Q: What surface does this 92-residue minibinder cover on its target, a nucleotide modification associated domain-containing protein?

Target: MKVIKESSGSTHKLNLNKHPVDILESEYPHMTEEFKRLQRIQYETFCRKQLDYGPGNISVGTDLKTKADVKLSLTGLWFRMNDKIQRLKTLLMSERPAFVKDEPIEDAYMDVSNYGIMATIVKNGKWGK

Starting binder: MSKKIFYFTEKDAKQIIKELKEFVKKNKLDDTWLGPLAELLIVLAKEGYTLDQVISFFYINANVFKDDGRDDVSAQFDFIYQEVKKIKKELE

A: A mostly helical surface, with hydrophobic side chains beside charged ones. All structures and outcomes here are computed predictions, with no binding measurements behind them.

Q: Each trial mutates the baseline, the best binder so far. Binder Leu40 rests against target Phe79. Is the Leu40→Lys variant a weaker or stronger partner?

A: Weaker, the prediction says. Lysine keeps that contact and hydrogen-bonds to target Thr75, but its charge probably suits this greasy patch poorly.

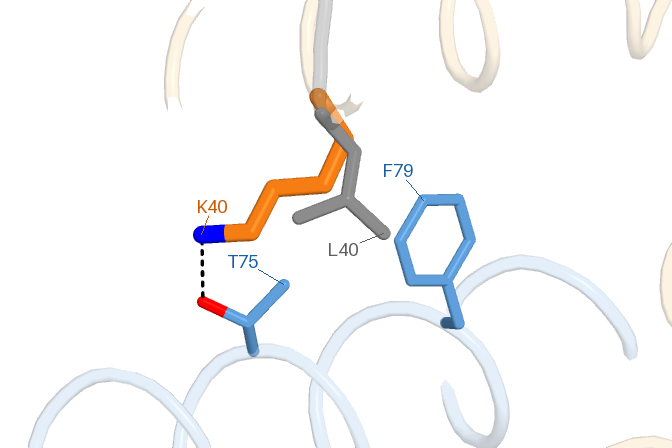
Leu40→Lys beside target Thr75 and Phe79, with the old side chain gray, the new orange and target residues blue. Throughout, dashed lines are the polar contacts of just the one model drawn; some don't hold up in repeat predictions, and the text doesn't count them.

Q: Binder Asp68 forms salt bridges with target Lys84 and Arg87, near the like-charged Asp83. Is binding lost with Asp68→Glu?

A: No, predicted binding is preserved. Glutamate stays near Asp83 and bridges only to Lys84, while binder Gln53 gains a possibly compensating hydrogen bond to target Asp69. The baseline stands.

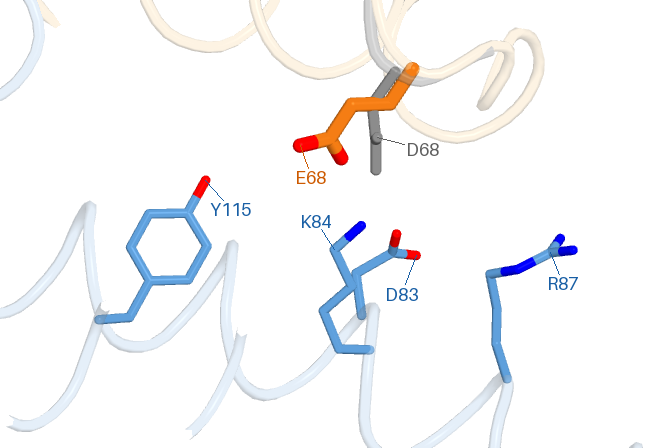
Asp68→Glu with target Asp83, Lys84, Arg87 and Tyr115.

Q: Binder Val43 grazes target Lys71; binder Arg70 lies against target Asp83 and Arg87, salt-bridging the former. How does Val43→Met + Arg70→Tyr affect affinity?

A: There is no discernible predicted effect, so neither is kept. Methionine meets Lys71, and tyrosine covers target Asp83, Lys84 and Arg87. Added packing may offset the lost salt bridge.

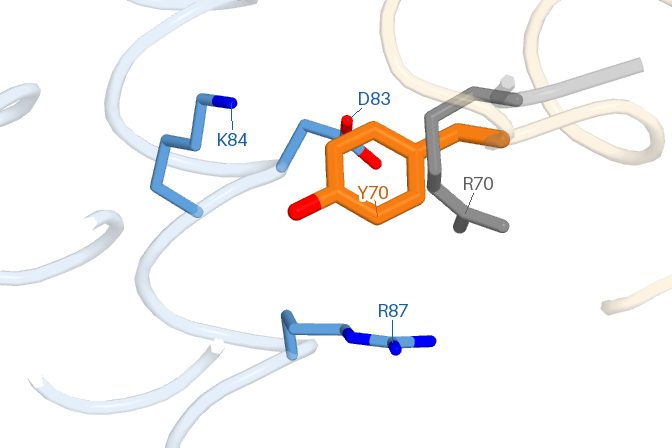
Arg70→Tyr with target Asp83, Lys84 and Arg87.

Q: Binder Trp33 contacts target Phe79, Asn82 and Asp83. Does Trp33→Met make a weaker or stronger partner?

A: Stronger, as modelled, and it becomes the baseline. Methionine touches the same residues, so contacts alone don't explain the gain; a flexible chain may fit more comfortably.

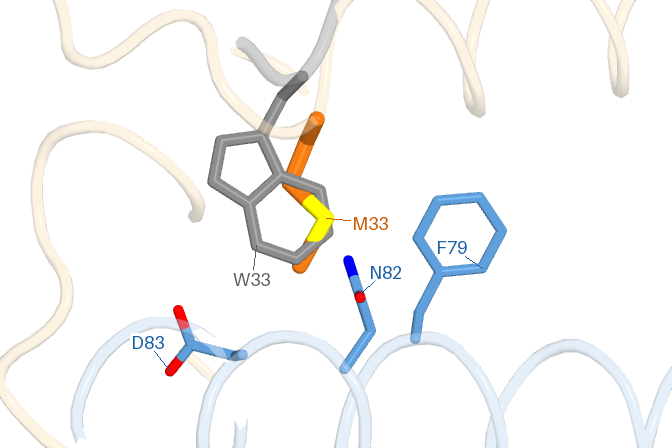
Trp33→Met with target Phe79, Asn82 and Asp83.

Q: Binder Met33 now occupies that spot, and Gln53 hydrogen-bonds to target Asp69. Is binding lost with Met33→Glu + Gln53→Phe?

A: Yes, predicted binding declines sharply, and the binder cannot be placed reliably. A carboxylate near target Phe79 and Asp83 could be responsible, as could removing glutamine's hydrogen bond.

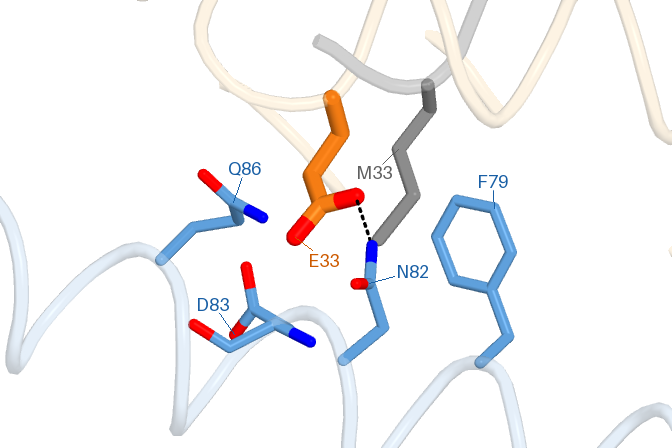
Met33→Glu with target Phe79, Asn82, Asp83 and Gln86.

Q: Binder Asp67 and Val73 just brush target Tyr53 and Asp83, respectively. What does Asp67→Asn + Val73→Phe do to affinity?

A: Computed affinity decreases. Asparagine remains peripheral, while phenylalanine presses against Asp83, perhaps shielding its charge from water. Either mutation could be the cause.

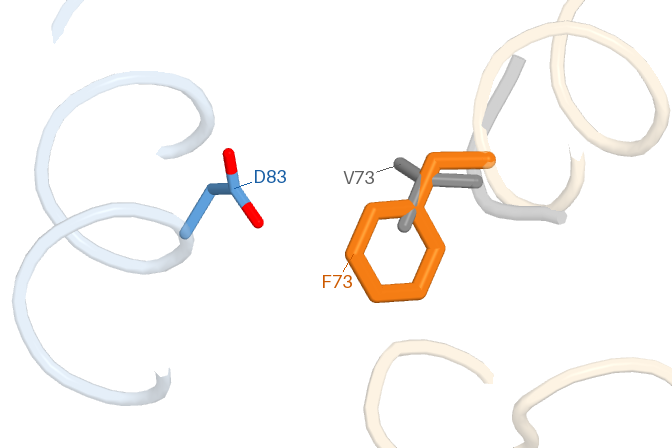
Val73→Phe with target Asp83.

Q: Binder Tyr49, in a loop, touches target Ala68 and Leu72 and hydrogen-bonds to Ala68's backbone. Is the Tyr49→Met variant weaker or stronger?

A: Weaker, by prediction. Methionine finds no lasting contact, suggesting that tyrosine's ring and hydroxyl secure this edge.

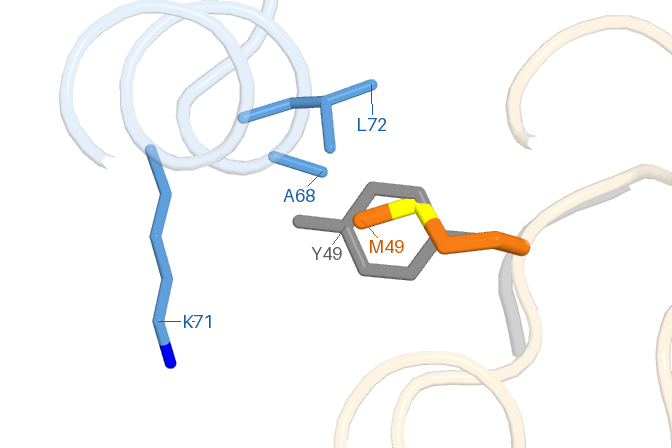
Tyr49→Met with target Ala68, Lys71 and Leu72.

Q: Binder Asp68 pairs with target Lys84, and binder Arg70 with target Asp83. Is binding lost with Asp68→Gly + Arg70→Pro?

A: Yes, modelled binding falls steeply, leaving no trustworthy arrangement of the complex. Both charged side chains disappear, and glycine and proline may also distort the end of the binder's third helix and the following loop.

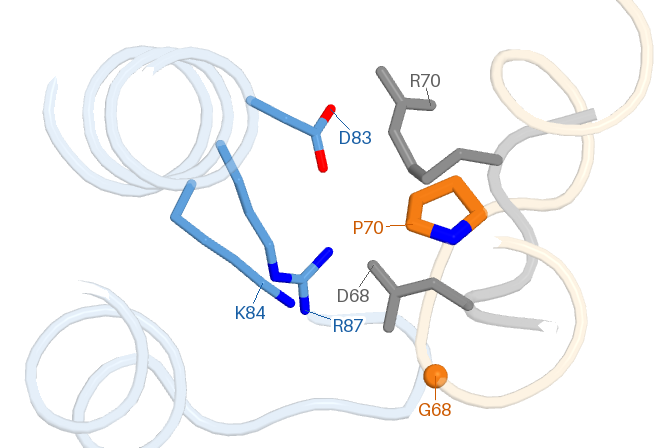
Asp68→Gly + Arg70→Pro with target Asp83, Lys84 and Arg87.

Q: Evaluate Arg70→Asn alone, replacing the arginine that spans target Asp83 and Arg87.

A: Expected affinity decreases. Asparagine hydrogen-bonds to Asp83 but gives up the salt bridge and packing, probably because it is neutral and short.

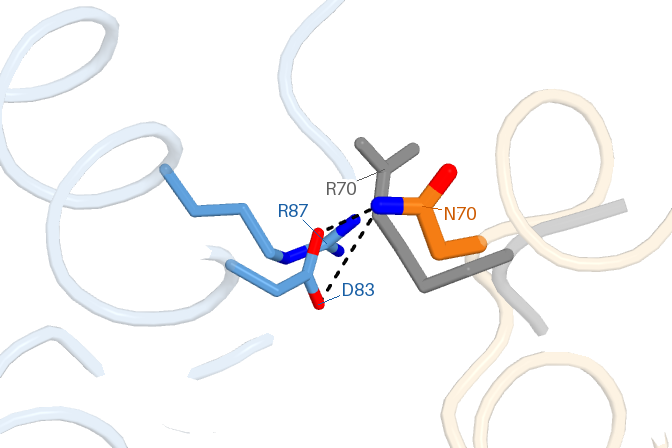
Arg70→Asn with target Asp83 and Arg87.

Q: That binder arginine also sits near target Arg87's positive charge. Is the Arg70→Glu variant weaker or stronger?

A: Weaker, in the model. Glutamate bridges to Arg87 but brings negative charge near target Asp83, and contacts shift elsewhere. Since the tyrosine variant holds level, packing against both residues may matter more than a salt bridge.

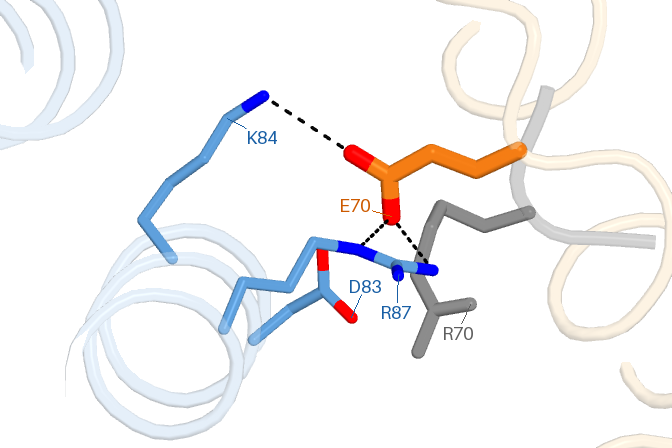
Arg70→Glu with target Asp83, Lys84 and Arg87.

Q: Binder Phe8 has no stable target contact, while Leu40 touches target Thr75 and Phe79 in this baseline. Is binding lost with Phe8→Leu + Leu40→Phe?

A: No, predicted binding improves, and both enter the baseline. Phe40 additionally reaches target Leu72, and binder Gln53 and Phe57 gain packing against target Leu72 and Phe79, respectively. The ring plausibly fills the hydrophobic patch better, though Leu8, still without steady contact, could help indirectly.

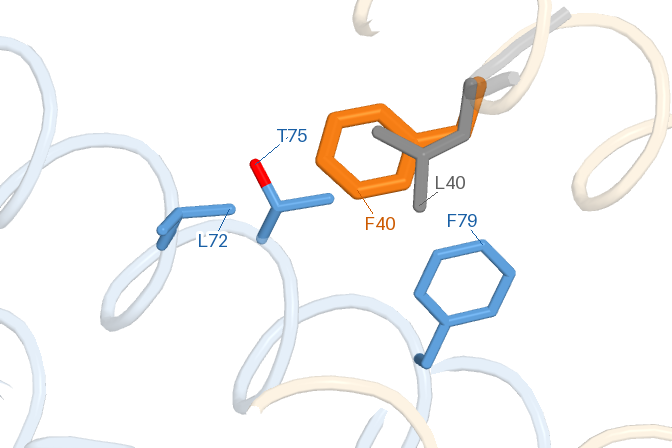
Leu40→Phe with target Leu72, Thr75 and Phe79.

Q: Binder Met1 makes no persistent contact; Val64 leans on target Asn57 and Arg80. How does Met1→Gly + Val64→Ala affect affinity?

A: Computed affinity increases, and both carry forward. Glycine doesn't engage the target, alanine only skims valine's partners, and binder Phe57 loses target Val60. These contacts don't explain the improvement.

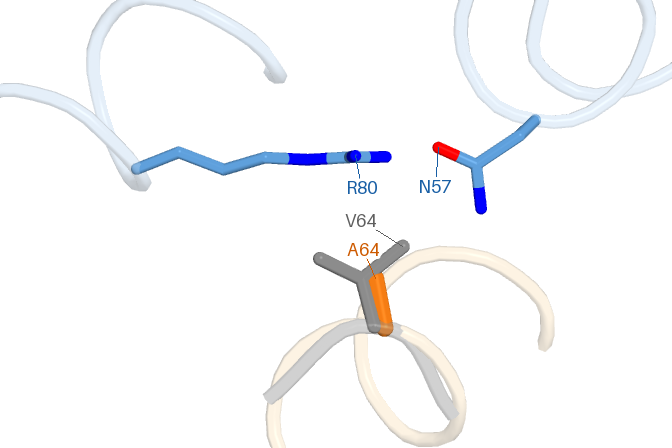
Val64→Ala with target Asn57 and Arg80.

Q: Binder Pro36 sits on target Trp78 and Phe79; Ser56 hydrogen-bonds to target Val60's backbone. Is Pro36→Ala + Ser56→Gln weaker or stronger?

A: Apparently neither, as predicted, so the baseline stays. Those contacts survive, which may explain the tolerance, and glutamine adds packing against target Val60 and Gly61 without a net gain for the pair.

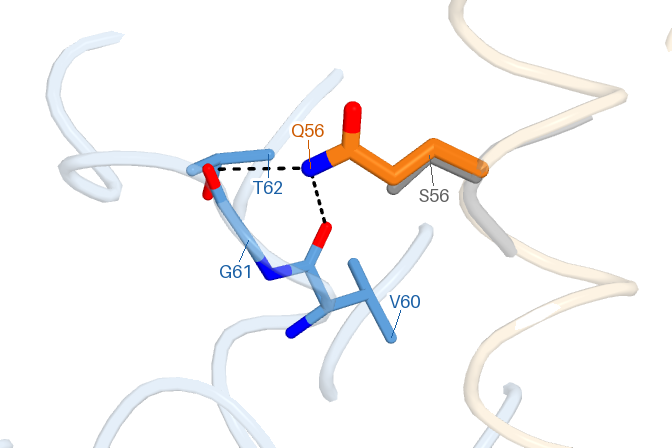
Ser56→Gln with target Val60, Gly61 and Thr62.

Q: Binder Phe40 covers target Leu72, Thr75 and Phe79; binder Phe65 covers target Phe79, Arg80 and Asp83. Is binding lost with Phe40→Thr + Phe65→Ala?

A: Yes, predicted binding drops greatly. Threonine retains only Phe79, alanine scarcely reaches Asp83, and other contacts fall away. Removing both rings probably hollows out the interface.

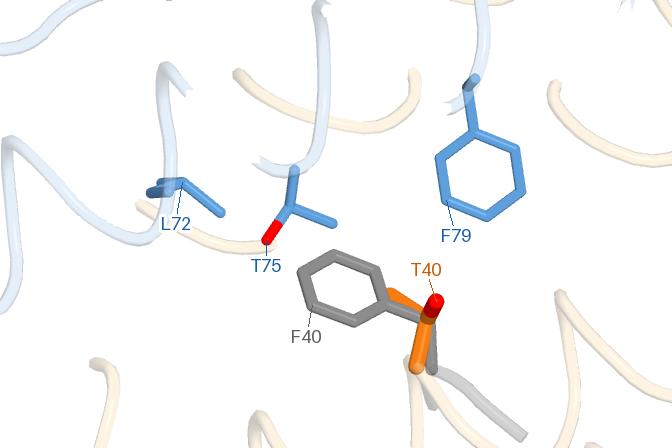
Phe40→Thr with target Leu72, Thr75 and Phe79.

Q: Binder Ala64 skims target Asn57 and Arg80, and Arg70 still spans target Asp83 and Arg87. Evaluate Ala64→Trp + Arg70→Asn.

A: Modelled affinity is about unchanged, and neither is kept. Tryptophan lies against target Tyr53, Arg80 and Tyr115; asparagine hydrogen-bonds to Asp83. Because Arg70→Asn alone hurts an earlier baseline, tryptophan may be compensating.

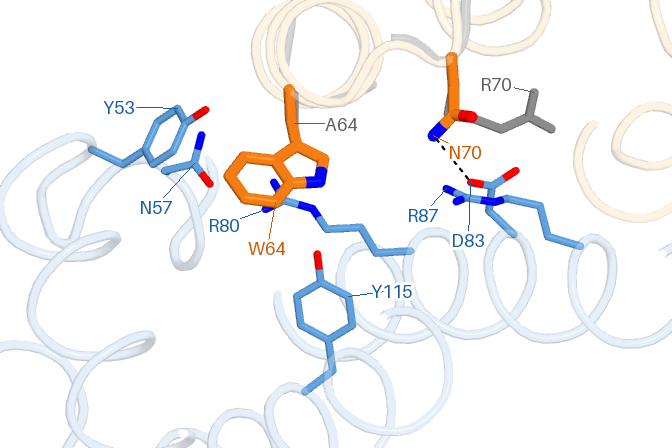
Ala64→Trp + Arg70→Asn with target Tyr53, Asn57, Arg80, Asp83, Arg87 and Tyr115.

Q: Binder Asp67 brushes target Tyr53, and binder Phe77 meets target Phe79. Is Asp67→Asn + Phe77→Tyr weaker or stronger?

A: Weaker, the model suggests. Both contacts persist, but packing elsewhere on target Leu72, Thr75 and Gln86 thins, and binder Asp68 approaches the like-charged target Asp111. The added hydroxyl may fit poorly, though Asp67→Asn appears in both this and an earlier losing pair.

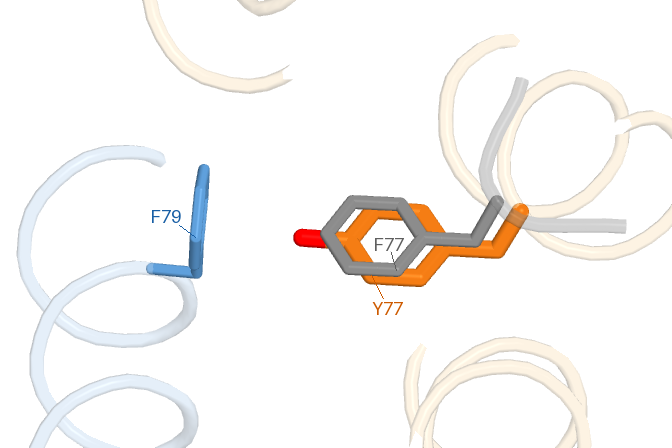
Phe77→Tyr with target Phe79.

Q: Which design comes out best overall?

A: The one carrying Met1→Gly + Phe8→Leu + Trp33→Met + Leu40→Phe + Val64→Ala. It is predicted to bind far better than the start, with a confidently modelled interface.

Its sequence: GSKKIFYLTEKDAKQIIKELKEFVKKNKLDDTMLGPLAEFLIVLAKEGYTLDQVISFFYINANAFKDDGRDDVSAQFDFIYQEVKKIKKELE

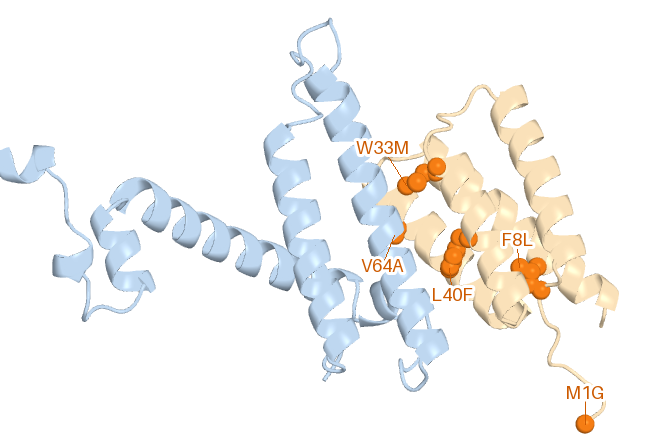
The final complex, with the target pale blue, the binder pale orange and side chains that differ from the start as orange spheres.

Q: What does this target want from a binder?

A: The predictions favor hydrophobic side chains around target Phe79, supplied by binder Met33, Pro36, Leu37, Phe40, Phe57, Phe65 and Phe77. Methionine beats tryptophan at 33; support for the rings at 40 and 65 comes from paired mutations.

At the rim, they favor binder Tyr49 against target Ala68, an acid at binder 68 facing target Lys84, and a large residue such as arginine at 70 across target Asp83 and Arg87. Binder Glu47 and Asn61 add polar links to target Lys71 and Arg80, though neither is varied. The best design has alanine at 64, but there seems to be room for tryptophan.

They disfavor charge beside target Phe79, shrinking the central rings together, methionine at 49, asparagine or glutamate alone at 70, and glycine at 68 combined with proline at 70.